The target is an AbiEi antitoxin C-terminal domain-containing protein from Candidatus Dojkabacteria.

Target sequence: MKYIDIQNNLRNLGVFTLNDIRMLDPDFREPALNDWLNNGWIKRIRRFWYADSSFNPEGYDYFFIANKIYSPSYISLESALSHYGFIPETTLQITSVSTRKTNLFDTQFGVFSYQSIKNNLYFGYEVIENNDRPFTLATPEKAILDYLYLHSEITGIEDLKGLRFNREIINSVVGKEKFNTYLNQFDNLELNNRYNILQEYLNA

Starting nanobody, numbered sequentially along the chain: EVQLVESGGGLVQAGESLRLSCAASGSVSGPFPPGWYRQPPGKQREGVAAIISEDTIWYAESVKGRFAISKANAKNTVYLQMNSLRPEDTAVYYCKVKQALFGYWGQGTQVTVSS

Predicted starting complex, target first:
């Protein structure tokens, strides 16, 4: 099967793997993938992940890419905090949480980072519709809690200043029922200590 | 790229209502959480209302109970219903939306409330 015969199907996926190609052509031979790369018909995102040469991600396509190229994962931390307006716009690094090893990919579409979290703490996220390119995103509550949990350097108010939290907006979420439910699910003393530091910062 | 166009501003008397609209166009997709901000004469821009998530809406204390933010996803349009307007609500009103990594601002619409 020639690339032109399946090009539209692969374009509809946005990003794809060898297995995605084999769903369309079960007899597809991997050496042909190198021919497609050399001809400039597809481009490599990272090891094992490709896109059609016309792929041009915009907006939430970047969150979609993040979820696809290192799975399971959900957008959290600075990217989610910024998305919800708790902190200012961040750099072009897209931050995620995963049950896999902590990792980072520097790609032509930006930097994608993943922080490891225990399996029993992999909760509090939702699948978000985005045309044919859905993505998984922490809830506002979980984005805050993931940040506090994974940032053991937070030992006092001074360690929070650099984030420039929007106190009014973050206070609309912190301490509410859903937030407290998730906080209790962590069942973690160090997280509770960092939450106390955050509360002190927000009330100062 | 996203473009925002505000409308619905104008001159009104104290106690009256206005409804501001903000139409988003271009590469609009996903949740794109919206907010309204205002800049009173001679003062810094301040937040008015924001849809943080499906379950959570924030309002500034000065407008709580009088203003309501809403969103019509089918039209990619954000609204600010402003009731019981006061002279201190006089400002240029801006809408802002987030789309993943980027924030986008409208050009602003003037609201003037006379006594």
């Amino acid at each position: 099967m020639k690339y032109i015969d399946i090009q539209n199907n692969l374009r509809n996926l946005g990003v794809f793997t060898l297995n995605d190609i084999r769903m369309l052509d079960p007899d597809f031979r991997e050496p042909a993938l190198n021919d497609w790369l050399n001809n400039g018909w597809i481009k490599r995102i990272r090891r094992f992940w490709y896109a059609d040469s016309s792929f041009n991600p915009e907006g939430y396509d970047y969150f979609f890419i993040a979820n696809k190229i290192y799975s399971p994962s959900y957008i959290s931390l600075e990217s989610a905090l910024s998305h919800y307006g708790f902190i200012p716009e961040t750099t072009l690094q897209i931050t995620s949480v995963s049950t896999r090893k902590t990792n980072l990919f520097d790609t032509q579409f930006g930097v994608f980072s993943y922080q490891s979290i225990k399996n029993n703490l992999y909760f509090g996220y939702e699948v978000i519709e985005n045309n044919d390119r859905p993505f998984t995103l922490a809830t506002p509550e979980k984005a805050i809690l993931d940040y506090l949990y994974l940032h053991s350097e937070i030992t006092g108010i001074e360690d929070l200043k650099g984030l420039r939290f929007n106190r009014e907006i973050i206070n609309s979420v912190v301490g509410k029922e859903k937030f407290n439910t998730y906080l209790n699910q962590f069942d973690n003393l160090e997280l509770n200590n960092r939450y106390n530091i955050l509360q002190e910062y927000l009330n100062a | 790229e996203v473009q925002l166009v505000e409308s619905g501003g104008g001159l009104v008397q104290a106690g009256e209502s206005l409804r501001l609209s903000c139409a988003a166009s271009g590469s609009v997709s996903g949740p794109f959480p919206p907010g309204w901000y205002r800049q009173p004469p001679g003062k810094q821009r301040e937040g008015v209302a924001a849809i943080i998530s499906e379950d959570t809406i924030w309002y500034a204390e000065s407008v709580k109970g009088r203003f309501a933010i809403s969103k019509a996803n089918a039209k990619n349009t954000v609204y600010l219903q402003m009731n019981s307007l006061r002279p201190e609500d006089t400002a240029v009103y801006y809408c802002k939306v987030k789309q993943a990594l980027f924030g986008y601002w409208g050009q602003g619409t003037q609201v003037t409330v006379s006594s």

All structures and changes in binding described here are computed predictions, not measurements.

The first variant carries I52L in the binder's CDR2, where isoleucine packs against the target's Y84, F86, P140 and I169. By the model, it is less likely to bind than the starting design, which remains the current lead. Leucine keeps the other contacts but loses P140, and the binder's D55 now lies near the like-charged E126 of the target. The two side chains are the same size, so the position of the branch probably matters.

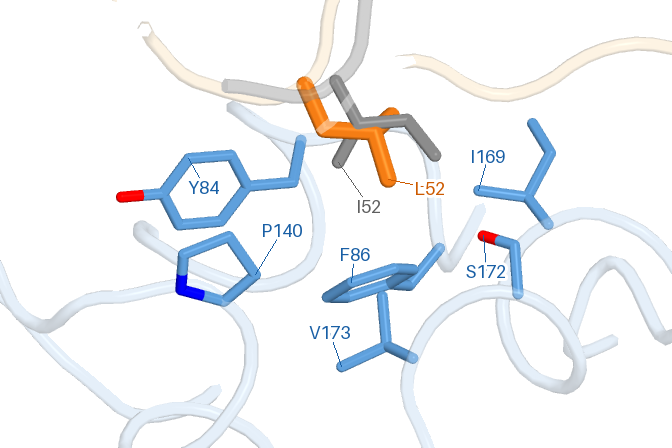
I52L beside target residues Y84, F86, P140 and I169, with the old side chain in gray, the new one in orange and the target's residues in blue. Here and below, any dashes link polar atoms that lie close in one sampled model; the text counts only contacts that most of the models share.

P33T replaces a CDR1 proline that rests on the target's H83. The model finds this variant far less likely to bind. Threonine still packs on H83 and adds a hydrogen bond to its backbone, while the backbone hydrogen bond to target Y60 passes from the binder's F32 to P31. Proline restricts the backbone, and losing that restraint may cost more than the new bond returns.

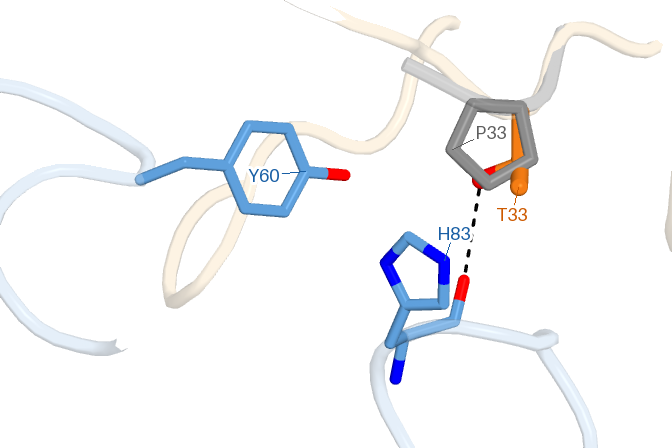
P33T with target residues Y60 and H83.

In CDR2, T56Y changes a threonine that only grazes the target's E141, S172 and V173. The variant is more likely to bind, by the model, and becomes the current lead. Tyrosine packs against all of these and P140, and forms a hydrogen bond to E141. Its ring seems to cover surface that threonine leaves open while offering a polar partner to the glutamate. This apparently outweighs the packing lost between binder I52 and target P140, and between binder W58 and target S172.

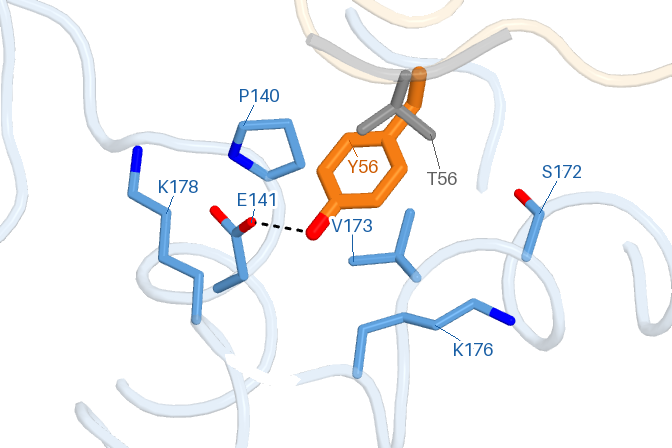
T56Y with target residues P140, E141, S172 and V173.

S29I removes the CDR1 hydroxyl group of a serine that hydrogen bonds to the target's N130. The predicted likelihood of binding falls sharply. Isoleucine finds no stable contact, and the salt bridges from binder D55 and K96 to target K178 and E89 also disappear. Changes so far from the substitution suggest that the serine helps to set the whole pose.

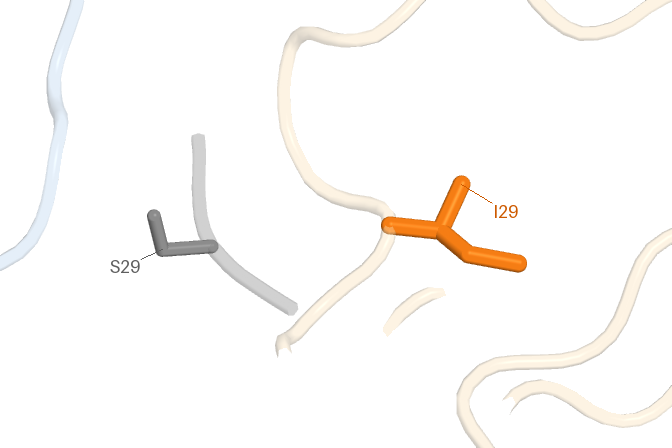
S29I with the old binder laid onto the new pose, and no target residue near enough to be drawn.

In CDR3, A100 lies against the target's G59, Y60 and F63, and the next variant is A100S. Binding becomes far less likely in the model. No reliable pose emerges, so there are no new contacts to interpret. One possibility is that a hydroxyl group is costly to bury against this largely aromatic surface.

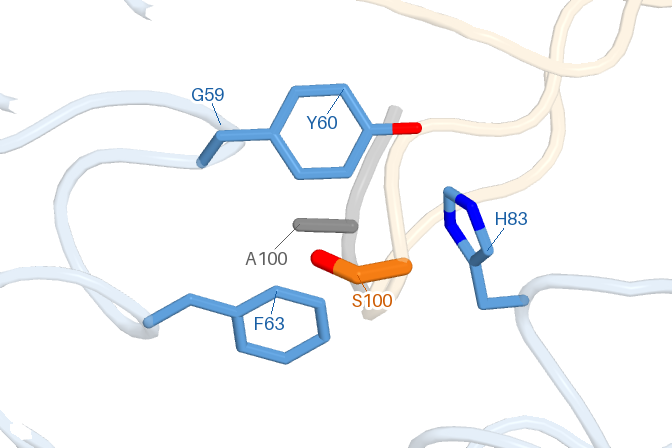
A100S with target residues G59, Y60, F63 and H83.

Y56K exchanges the tyrosine that covers the target's P140, E141, S172 and V173 and hydrogen bonds to E141. The model rates the variant far less likely to bind than the current lead, and cannot place it with confidence. Lysine could in principle pair with E141, but it lacks the ring's flat face and would bring a positive charge toward the target's K176 and K178.

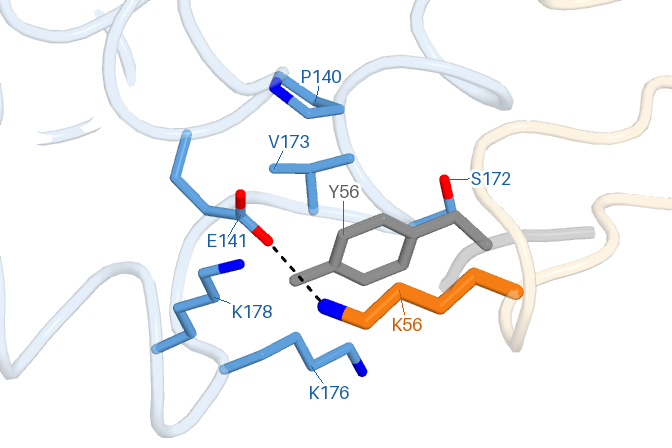
Y56K with target residues P140, E141, V173, K176 and K178.

Y56G removes the same side chain altogether, along with its packing and its bond to target E141. This variant is also far less likely to bind, by the model. Glycine makes no lasting contact. The binder's I52 and W58 regain their packing on target P140 and S172, but the salt bridge to K178 is lost. The neighbors apparently cannot replace the ring, and glycine may also loosen the loop.

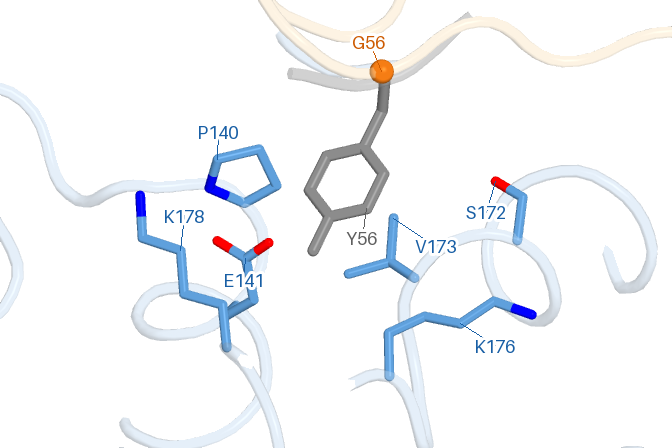
Y56G with target residues P140, E141, S172 and V173.

At the base of CDR3, K96N replaces a lysine that forms a salt bridge with the target's E89. The model puts the chance of binding below that of the current lead. Asparagine has no steady partner, and the binder's K98 and D55 lose their salt bridges to target E89 and K178 as well. A shorter, neutral side chain probably cannot engage the glutamate as lysine does.

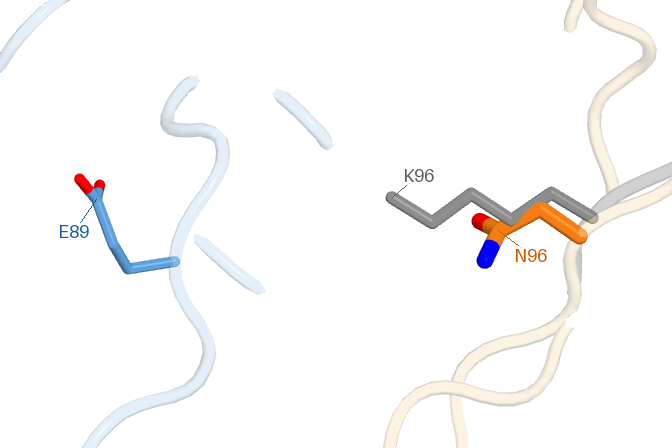
K96N with target residue E89.

Q99F places an aromatic ring in CDR3 where glutamine packs on the target's Y60. The result is far less likely to bind, according to the model. Phenylalanine touches both G59 and Y60, but binder A100 loses its packing on target F63, and binder K98 loses its hydrogen bond to the backbone of target S82. The rigid ring may gain its own contact by displacing the rest of the loop.

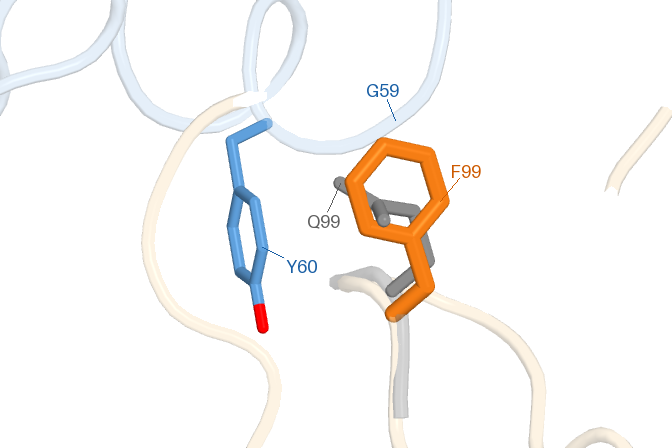
Q99F with target residues G59 and Y60.

Further along CDR3, L101I alters a leucine that, in the current lead, packs only on the target's I94. The model judges this variant more likely to bind, and it takes over as the current lead, retaining Y56. Isoleucine packs against the target's F63, S79, L92 and I94. Beside it, binder A100 gains a backbone hydrogen bond to target H83, and binder F102 settles against target G59 and Y62. Branching closer to the backbone appears to suit this mostly nonpolar pocket and to seat the neighboring residues better.

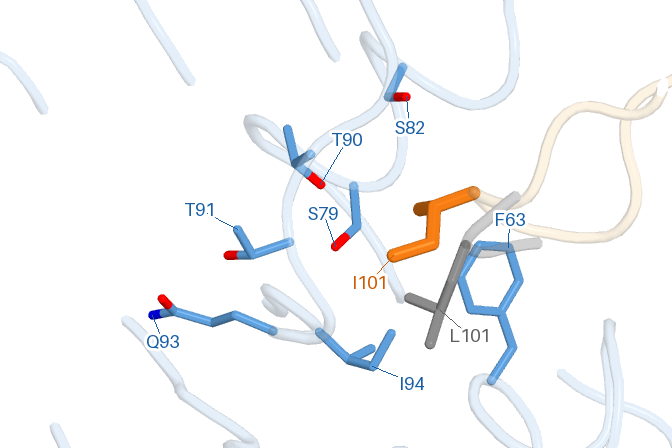
L101I with target residues F63, S79 and I94.

A100F enlarges the alanine that packs on the target's G59, Y60 and F63 and now bonds through its backbone to H83. By the model, binding is far less likely. Phenylalanine extends to Y62 and I94, and its backbone bonds to Y60 instead of H83, but binder I101 loses target F63 and S79. The larger side chain seems to take space that its neighbor uses better.

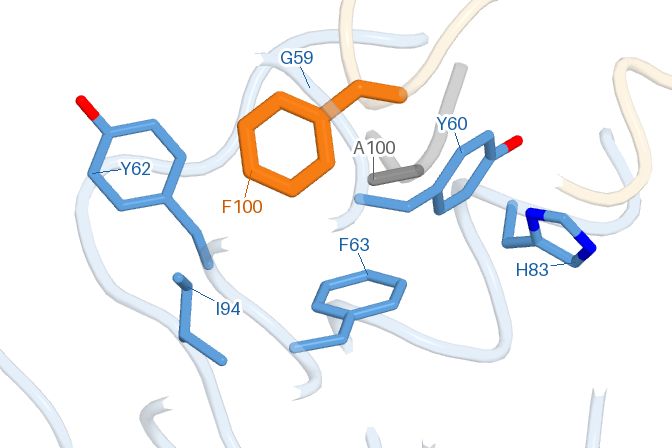
A100F with target residues G59, Y60, Y62, F63, H83 and I94.

Y56W offers a larger ring in place of the tyrosine, which in this lead packs on the target's P140, E141 and V173 and hydrogen bonds to E141. The predicted chance of binding drops steeply. Tryptophan touches E141, S172, V173 and K176, but loses both P140 and the hydrogen bond. Aromatic character alone is therefore not enough, and the site probably depends on tyrosine's shape and the placement of its hydroxyl group.

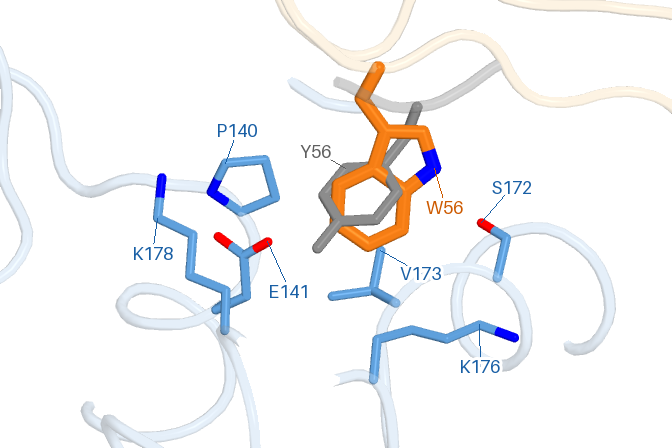
Y56W with target residues P140, E141, S172, V173 and K176.

A100L puts a branched aliphatic side chain where alanine meets the target's G59, Y60, F63 and H83. The model considers the variant far less likely to bind. Leucine reaches Y62 and I94, but the backbone bond to H83 goes, and binder I101 loses target F63 and I94. Together, the serine, phenylalanine and leucine variants suggest that this position must be both small and nonpolar.

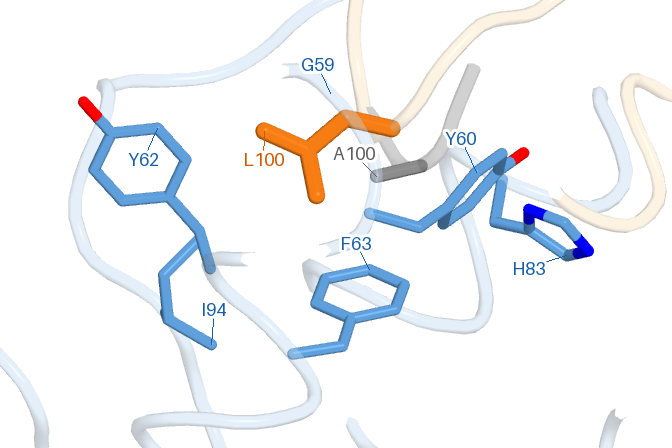
A100L with target residues G59, Y60, Y62, F63, H83 and I94.

F102Y adds a hydroxyl group to the CDR3 ring that lies against the target's G59, Y62 and L92. In the model, the variant is about as likely to bind as the current lead, which stays in place. Tyrosine keeps Y62 and L92, loses G59 and forms no new hydrogen bond. The ring probably does the useful work, and the hydroxyl group is merely tolerated.

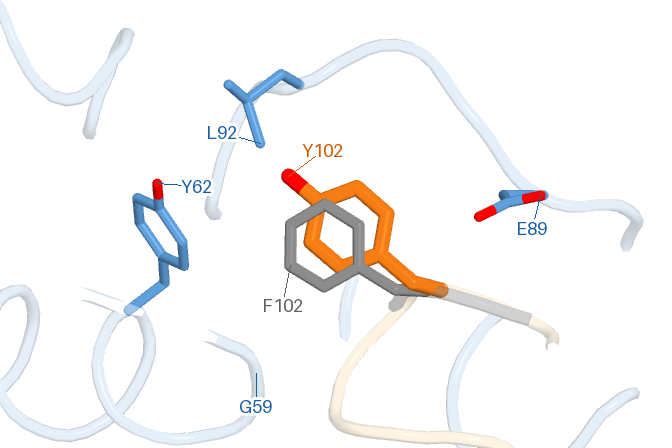
F102Y with target residues G59, Y62, E89 and L92.

I101D introduces a negative charge where isoleucine packs among the target's F63, S79, L92 and I94. The model makes binding far less likely and yields no dependable pose. Burying a carboxylate among mostly nonpolar groups would strip it of water without supplying a countercharge, which plausibly accounts for the result.

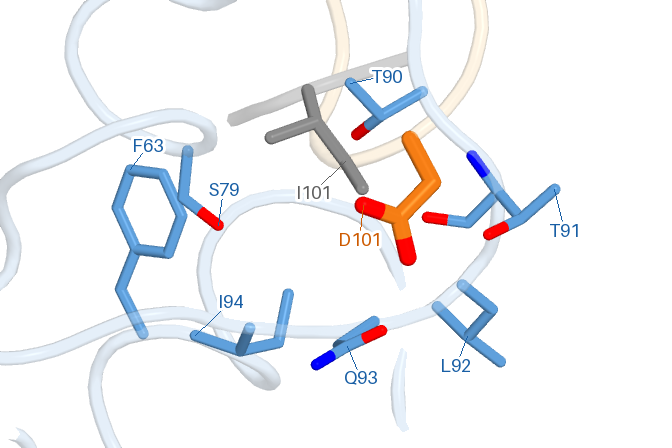
I101D with the variant laid onto the earlier design's pose, beside target residues F63, S79, L92 and I94.

K98M removes a charge from CDR3, where lysine hydrogen bonds to the side chain and backbone of the target's S82 and packs on H83. The variant is more likely to bind, by the model, and is carried forward as the current lead with Y56 and I101. Methionine only brushes the target's Y60, S82, H83 and E89, while binder G30 gains a backbone hydrogen bond to target N130 and binder I52 regains target P140. Methionine's own contacts do not explain the gain. Perhaps partly burying the lysine's charge costs more than its hydrogen bonds repay.

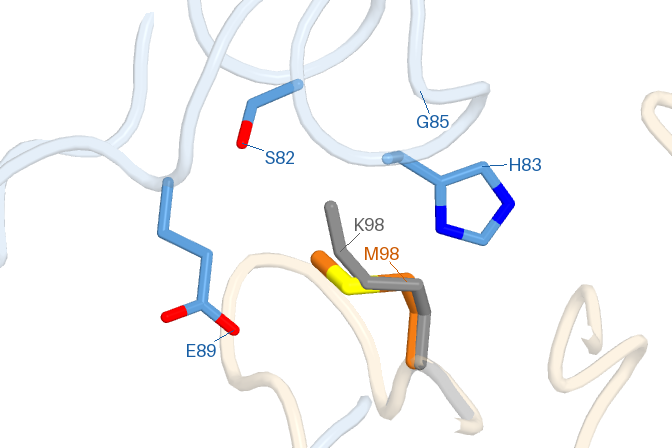
K98M with target residues S82, H83, G85 and E89.

Y56D replaces the tyrosine, now packed on the target's P140, E141, V173 and K176 and bonded to E141, with a short acidic residue. The model finds it less likely to bind than the current lead. Aspartate loses the packing and sits close to the negative charge of E141. Repulsion probably adds to the loss of the ring, although the lysine variant shows that the opposite charge is no remedy.

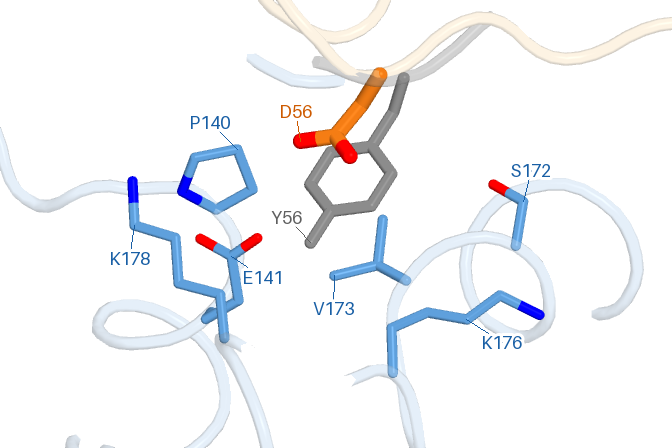
Y56D with target residues P140, E141, V173 and K176.

W58D changes a CDR2 tryptophan that packs on the target's E168 and I169. The likelihood of binding declines in the model. Aspartate still touches both residues and gains a hydrogen bond to target S172, but its charge lies next to that of E168, and binder I52 loses target P140. The new bond seems too little to offset the repulsion and the smaller nonpolar surface.

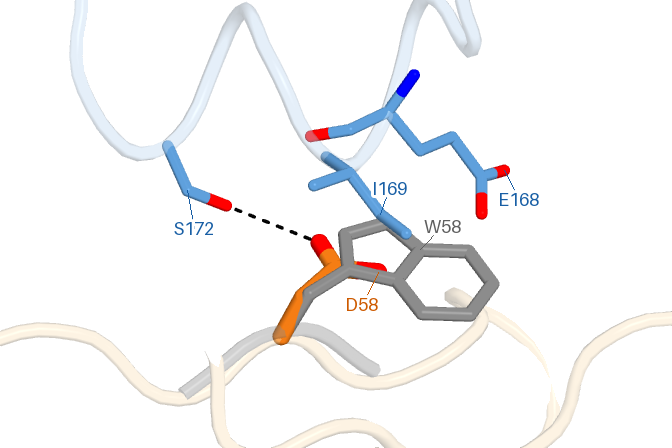
W58D with target residues E168, I169 and S172.

The best design overall is T56Y+K98M+L101I. By the model, it is far more likely to bind than the starting nanobody, and its interface is predicted with confidence.

Final sequence: EVQLVESGGGLVQAGESLRLSCAASGSVSGPFPPGWYRQPPGKQREGVAAIISEDYIWYAESVKGRFAISKANAKNTVYLQMNSLRPEDTAVYYCKVMQAIFGYWGQGTQVTVSS

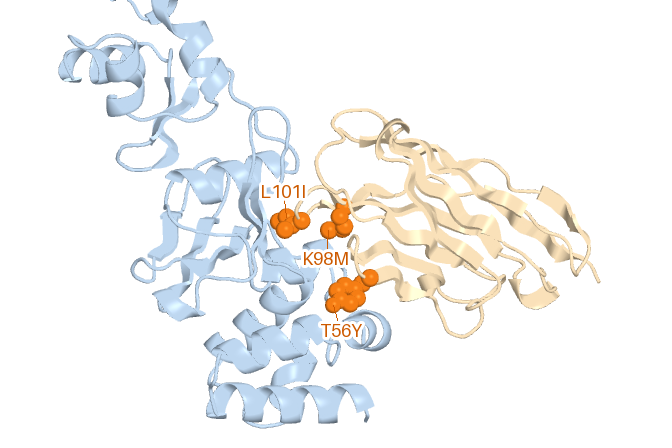
The whole final complex, with the target in pale blue, the binder in pale orange and the side chains that differ from the start as orange spheres.

Against this target, the predictions favor a closely fitted, largely nonpolar CDR3 on the surface formed by the target's G59, Y60, Y62, F63, S79, L92 and I94. The binder does best with a small alanine at 100, isoleucine at 101 and either phenylalanine or tyrosine at 102. Glutamine is preferred to phenylalanine at 99, and methionine to lysine at 98. Lysine is preferred to asparagine at 96, although its salt bridge to target E89 is not a steady feature of the final complex.

In CDR2, the predictions favor tyrosine at 56, covering the target's P140 and V173 and hydrogen bonding to E141. It is flanked by isoleucine at 52, against target Y84, F86, P140 and I169, and by tryptophan at 58, against target E168 and I169. In CDR1, they favor keeping serine at 29 for its bond to target N130 and proline at 33 against target H83.

The predictions argue against bulk or polarity at binder position 100, an acidic residue at 101, and acidic side chains beside the target's E141 and E168. They also argue against valuing a new contact in isolation, since added packing or an extra hydrogen bond often comes at the expense of neighboring residues.